# Designing a minibinder for a Bet v I/Major latex protein domain

Our target was a Bet v I/Major latex protein domain-containing protein from Pentapetalae.

Target sequence: MIMGALTFTEELIIPVAAGKLFKAVSFDSNNLFPKLIPEIYRRIEIIEGDGGPGSIKKAEFSNRTNMAGNQVKCIKNRIDELDAENFSYKYSLIEGDGVMDKIEKITYEVKFETTPDGGSKNKMTSTYYTKGDFALTEQEIKEGKEKALGMYKVVEGYLLQNPDAYA

Starting binder: RYERRFTVEADPAISAETLSKVIMAAAKVHSALSALFSEKRKVKFRMRYTEGGKEKEEVVTKKDLKDLEPKVKKHTKNARFSFEFEVN

Here is the predicted structure of the unmutated complex.
Amino acid sequence: MIMGALTFTEELIIPVAAGKLFKAVSFDSNNLFPKLIPEIYRRIEIIEGDGGPGSIKKAEFSNRTNMAGNQVKCIKNRIDELDAENFSYKYSLIEGDGVMDKIEKITYEVKFETTPDGGSKNKMTSTYYTKGDFALTEQEIKEGKEKALGMYKVVEGYLLQNPDAYA
Amino acid sequence: RYERRFTVEADPAISAETLSKVIMAAAKVHSALSALFSEKRKVKFRMRYTEGGKEKEEVVTKKDLKDLEPKVKKHTKNARFSFEFEVN
């Protein structure tokens, strides 16, 4: 089987300090996301390791919120790298119901850089390692982008209303 | 001032047909998302590729996106596309 690779990169400005954002979405996501976004994340568990590199986080989704007819009940992400000095982390989707039919794995790389006004610049890179010549549909791309942007908007609001969180 | 952009890149195992479909889908999604953020932005389409060891760039029109497969085939293995939002 010939493996293909499709890489997406995007950048976003978020008016929250890079260190806080990094801790919230990389280190503490298993506690924070089910609390803030229970309509998407039913539960996120660390099922191997201590949360550092090599750990596996299992995310269970709230099935009743799936609007596209594609139900992914859970996924497993392996933490590949956590760099608290540079506010970056890397992780890989290694298992997911209905996802692995056409995809071998997805790797993610996220880096937060402090901006001059005290906010952050988030650079997000994802690479889909496909089983052959696979194309993401418009709907799949739309859902992924909306989910990611929605998550950042909710986390941003929380951190602005809770300035001592992750200090 | 900071530019917002996204890129789509593919290795040679991805066909020109598949790459063009993905780029068209991404362009549609990002154009729609600009309204969600209450931003009035002009979306530019650029194709970057390597030819003879040199990076080259071509501005891609909306019509060219519909016929993207021949353009990708013309530049063979390393065609890359960047989609940029103009920021004032």

The structures were computed, and every statement about binding is a prediction from those models, not a measurement.

## 1. K28R

We began with K28R in the binder's first helix, a swap predicted to be neutral. The lysine had rested against target E138, and the arginine kept that contact and added a salt bridge. Binder H30 also settled against target K145. An exposed charge pair competes with water, which may explain why it brought no advantage. The starting design remained the running best.

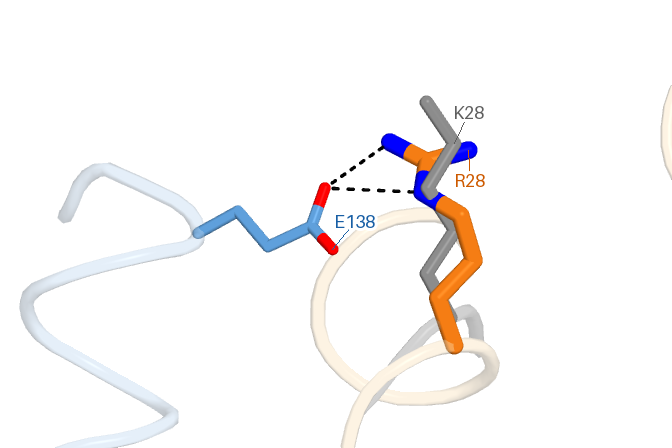
K28R beside target E138, with the old side chain in gray, the new one in orange and target residues in blue. These views use one predicted model apiece and draw its polar contacts as dashes; the description keeps to bonds found in a majority of the models.

## 2. F6L, A25L and V29T

Together, F6L, A25L and V29T were predicted to weaken binding. On the binder's first strand, L6 made firmer contact with target E10 than the phenylalanine had. On its helix, L25 extended from target E138 to I141, while T29 kept the valine's neighbors, target I141, K142 and K145. Binder V22 lost touch with target A135. Putting a hydroxyl against greasy I141 could have been costly, but we could not separate the swaps, and none was kept.

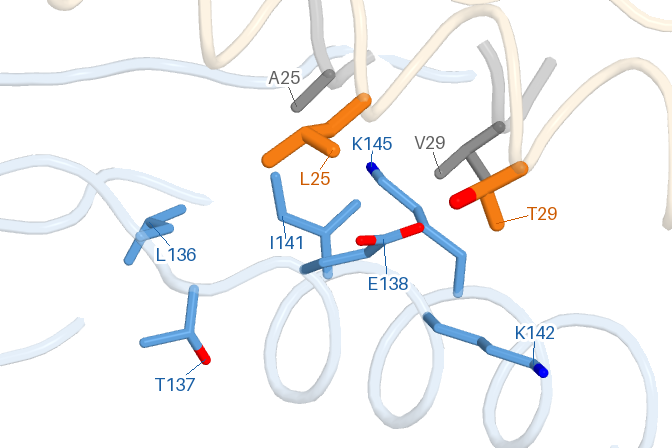
V29T and A25L facing target E138, I141, K142 and K145.

## 3. E3R, T18I and V22K

With E3R, T18I and V22K, predicted affinity was far lower. This candidate could not be placed reliably on the target, so we had only the old contacts to reason from. Binder E3, in a loop, had just grazed target E11. In the helix, T18 had hydrogen-bonded to target D133, and V22 had nestled against target F8 and A135. Isoleucine cannot supply that bond, and lysine would bring a charge into a hydrophobic patch. Either might have hurt, and we stayed with the starting design.

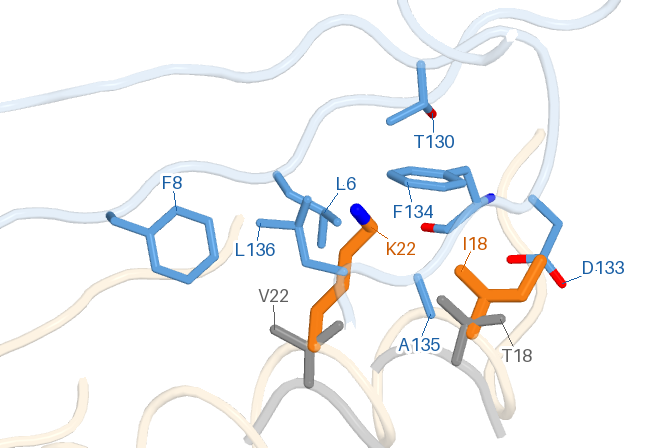
V22K and T18I laid onto the earlier design's pose, near target L6, F8, D133 and A135.

## 4. A26V, K28S and L33K

The helix swaps A26V, K28S and L33K left predicted affinity about the same. Binder V26 reached target F8, whereas the alanine had only brushed target I141. But S28 gave up the contact with target E138, and K33 lost the leucine's hold on target L149. A hydrophobic gain may have offset those losses, or none of these contacts mattered much. The running best was unchanged.

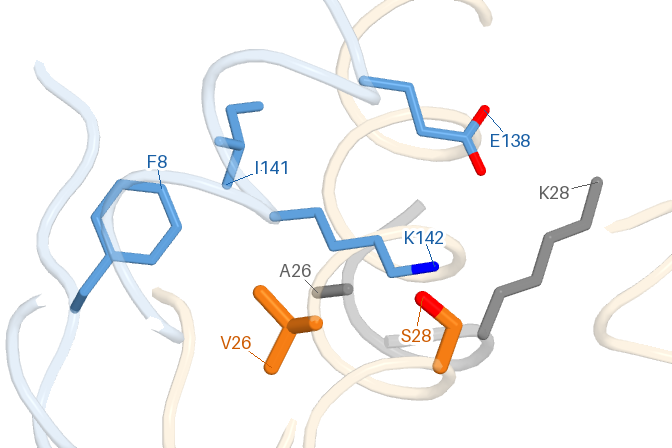
A26V and K28S near target F8, E138, I141 and K142.

## 5. F6M, S15E and F37Y

Next came F6M, S15E and F37Y, collectively predicted to be neutral. Binder M6 lay against target E10 and K145, a fuller fit than the phenylalanine's, and Y37 preserved the helix's contact with target L149. In the binder's loop, E15 replaced the serine's hydrogen bonds to target D133 with a nearby like charge, and binder T18 lost its bond to D133 too. Better packing may have balanced poorer polar contacts. We carried nothing forward.

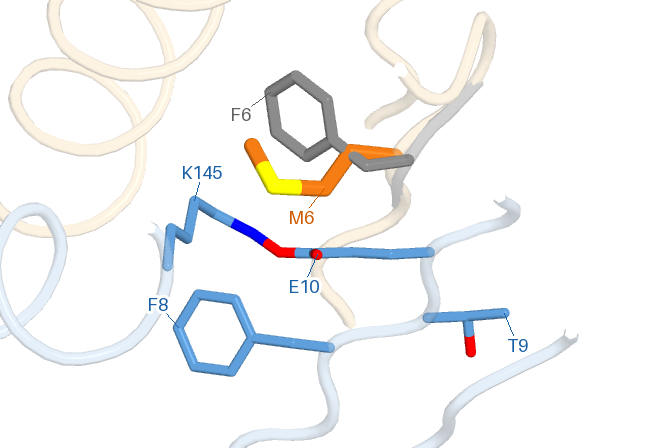
F6M beside target F8, T9, E10 and K145.

## 6. Y2W, R5K and L19F

The combination of Y2W, R5K and L19F was predicted to strengthen binding. Near the binder's N terminus, the tyrosine had leaned on target I13, while the tryptophan met target L12 and L149. Binder K5 formed a backbone hydrogen bond with target E11, where the arginine had made only glancing contact. Helix position 19 had no lasting target contact before or after.

Elsewhere, binder V22 reached target L6, V29 reached target E138, and L33 reached target K145. That suggested a better-seated interface, though no single swap could claim the credit. This candidate became the running best.

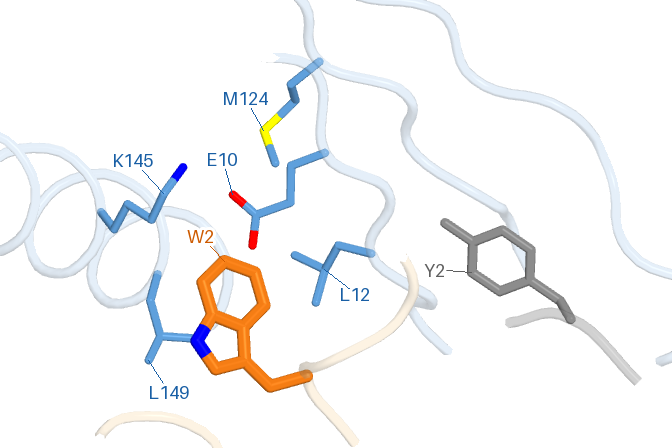
Y2W near target E10, L12, K145 and L149, with the old binder laid onto the new pose.

## 7. W2M and H30E

Predicted affinity was higher with W2M and H30E. Binder M2 surrendered the tryptophan's contacts and merely skimmed target E11, I13 and K121, so the large ring was evidently dispensable in this pairing. On the helix, E30 turned the histidine's faint contact with target K145 into close packing and a salt bridge, although it also sat near the negative target E10. That bridge was a plausible source of the gain, but it was not tested alone. Both swaps joined the running best.

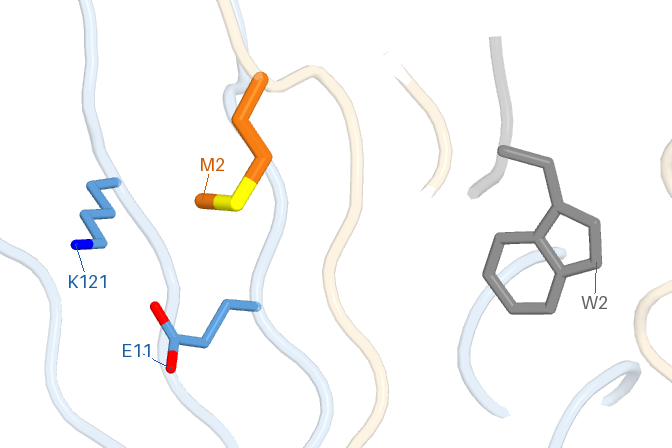
W2M near target E11 and K121, with the old binder laid onto the new pose.

## 8. V8I and L33R

The pair V8I and L33R was predicted to be deleterious. On the binder's strand, I8 sat against target F8 just as the valine had. On its helix, R33 lost the leucine's contact with target K145 and only grazed target L149. Leucine can lie along a lysine's hydrocarbon stem without bringing another positive charge, so position 33 was the likelier culprit. The running best stood.

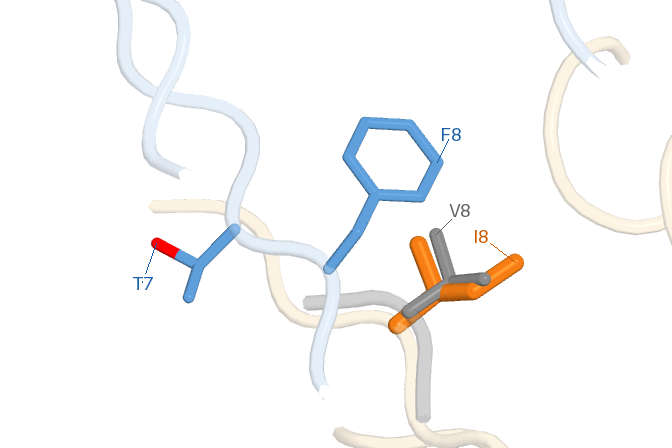
V8I next to target T7 and F8.

## 9. F6L, L33R and K77P

Combining F6L, L33R and K77P gave lower predicted affinity. By now, binder F6 spanned target F8, E10, I141 and K145, bridging the target's strand and helix; leucine retained only F8. Binder R33 found a salt bridge with target E10 but left K145, as did binder V29. Position 77, in a binder loop, had no persistent target contact with either side chain. Thinner packing around target K145 may have outweighed the new charge pair, and we dropped all three swaps.

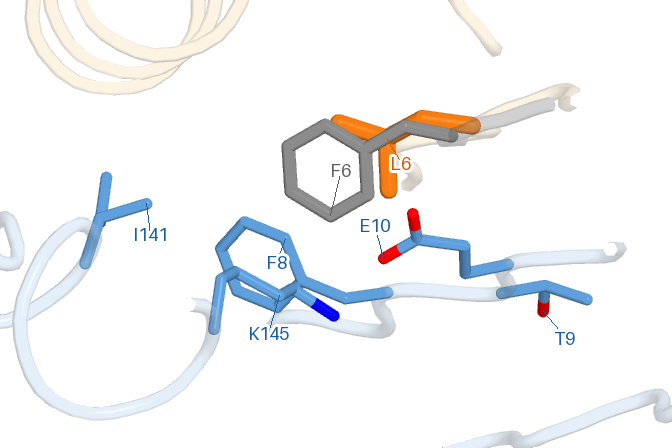
F6L among target F8, T9, E10, I141 and K145.

## 10. V22F

On its own, V22F was predicted to weaken binding. The ring kept the valine's contacts with target L6, F8 and A135 and added I141, but binder F6 lost contact with target K145. Perhaps the bulkier side chain nudged the binder out of its best fit. Touching more of the target did not help here, and valine stayed.

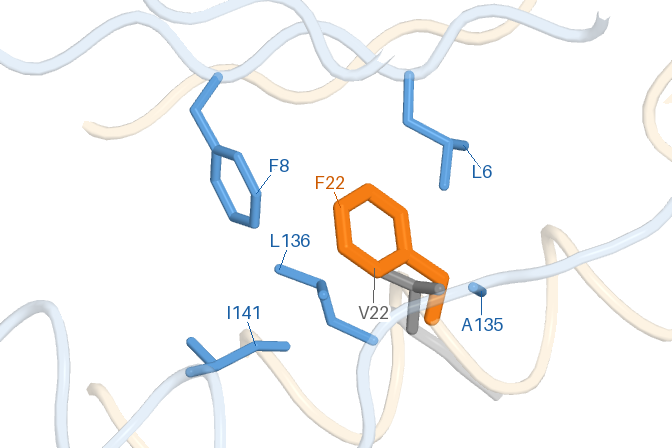
V22F surrounded by target L6, F8, A135, L136 and I141.

## 11. K5N

The single strand swap K5N was predicted to be deleterious. The backbone hydrogen bond to target E11 survived, but the side-chain contact with that residue disappeared. Asparagine is shorter, uncharged and less inclined to form a strand, so it probably made a poorer partner for the glutamate. We kept the lysine.

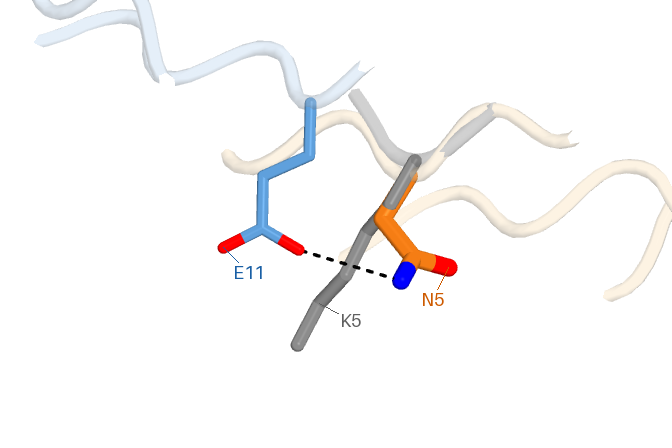
K5N opposite target E11.

## 12. D11S

With D11S, in the loop after the binder's first strand, predicted affinity was essentially unchanged. Serine preserved the aspartate's packing and hydrogen bonds with target A5 and lost only the contact with target G4. Apparently this position could do without a negative charge, since a small hydroxyl served about as well. The running best retained D11.

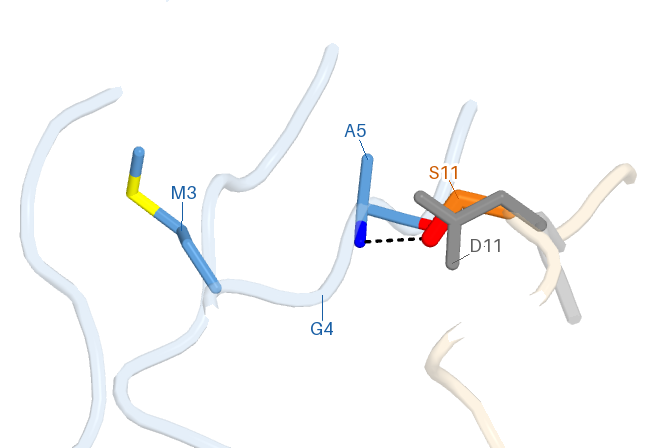
D11S alongside target M3, G4 and A5.

## 13. T7H

The swap T7H lowered predicted affinity. Histidine maintained the binder's backbone hydrogen bond to target T9 and added side-chain contact there, but binder K5 lost its packing against target E11. Threonine's branched side chain favors strands, so replacing it may have unsettled the local pairing. The threonine stayed.

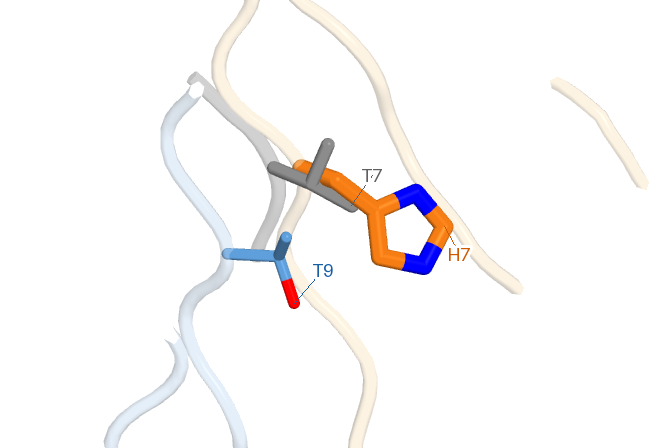
T7H opposite target T9.

## 14. E3P, V8I and D11T

Taken together, E3P, V8I and D11T were predicted to be beneficial. Binder P3 lost the glutamate's backbone hydrogen bond to target I13 and just brushed target E11. Binder I8 still met target F8, and T11 kept the interactions with target A5 while losing G4.

These contacts did not explain the gain. Proline might have stiffened the binder's N terminus, or isoleucine might have filled its space better. The result did fit our suspicion that L33R had been the liability in candidate 8. All three swaps entered the running best.

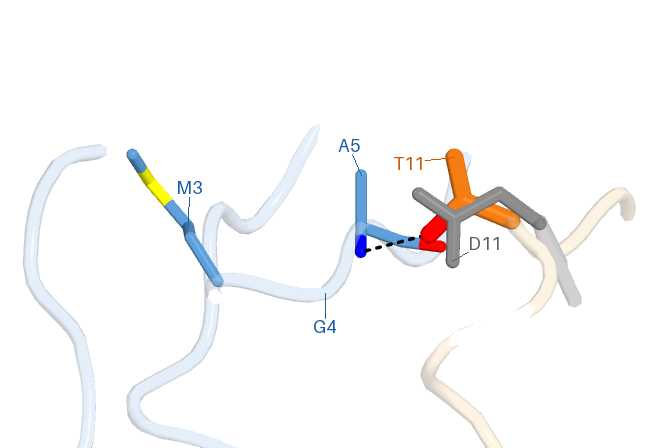
D11T alongside target M3, G4 and A5.

## 15. R4W and T18K

The pairing of R4W and T18K was predicted to weaken binding greatly. On the binder's strand, R4 had formed a salt bridge with target E10 and lain against L149, despite the nearby positive K145; tryptophan met only target E11. On the binder's helix, K18 traded the threonine's hydrogen bond to target D133 for a salt bridge and lost target F134.

Binder F6 and V29 also both lost target K145, and V29 lost target E138. The disturbance therefore seemed to spread across the interface, though either swap could have caused it. Neither was kept.

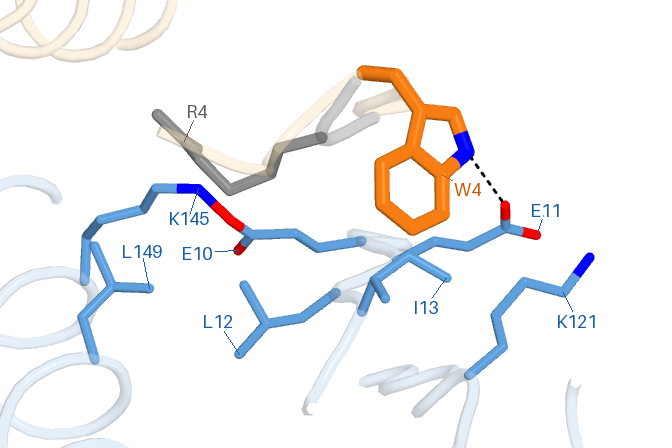
R4W near target E10, E11, L12, K145 and L149.

## 16. Y49W

The swap Y49W, on the binder's second strand, was predicted to strengthen binding. Neither ring made sustained contact with the target, so the contacts offered no explanation. An indirect effect on the binder's fold was possible. This candidate became the running best.

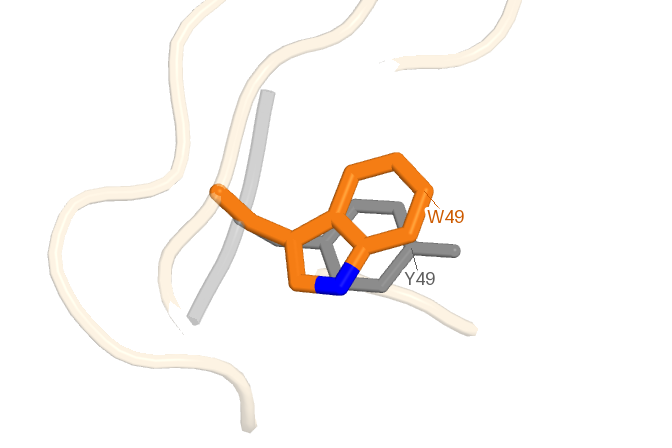
Y49W, with no target residue close enough to be drawn.

## What the target favors

Candidate 16 was the best overall, with a confidently modeled interface and far higher predicted affinity than the start. It differed by Y2M, E3P, R5K, V8I, D11T, L19F, H30E and Y49W.

Final binder: RMPRKFTIEATPAISAETFSKVIMAAAKVESALSALFSEKRKVKFRMRWTEGGKEKEEVVTKKDLKDLEPKVKKHTKNARFSFEFEVN

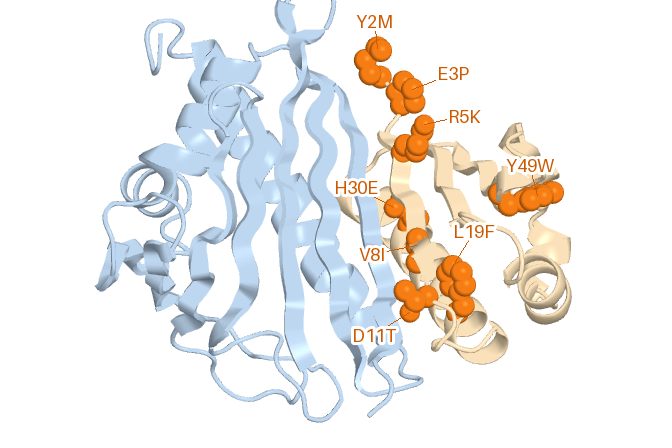
The whole final complex, with the target in pale blue, the binder in pale orange and the side chains that differ from the start as orange spheres.

So what did the predictions favor? First, they favored a binder strand and adjoining loop paired with the target's backbone, with binder K5, T7, E9 and T11 facing target E11, T9, T7 and A5. Lysine suited binder position 5 and threonine position 7, while position 11 accepted several small polar side chains.

Second, they favored well-sized hydrophobic side chains: binder F6, I8 and V22 around target F8, and binder V29 and L33 along the target's helix at K145. Polar partners completed the interface, with binder R4 at target E10, binder E30 at target K145, and binder S15 and T18 at target D133, although S15 was replaced in one candidate without a net loss.

The clearest binder swaps to avoid were V22F, K5N and T7H, each predicted to be deleterious alone. With less certainty, because other swaps accompanied them, the predictions also disfavored leucine at binder position 6, arginine at 33, lysine at 22, and replacing R4 or T18. An added contact or salt bridge was not enough by itself, and several candidates with lower predicted affinity had lost packing around target K145.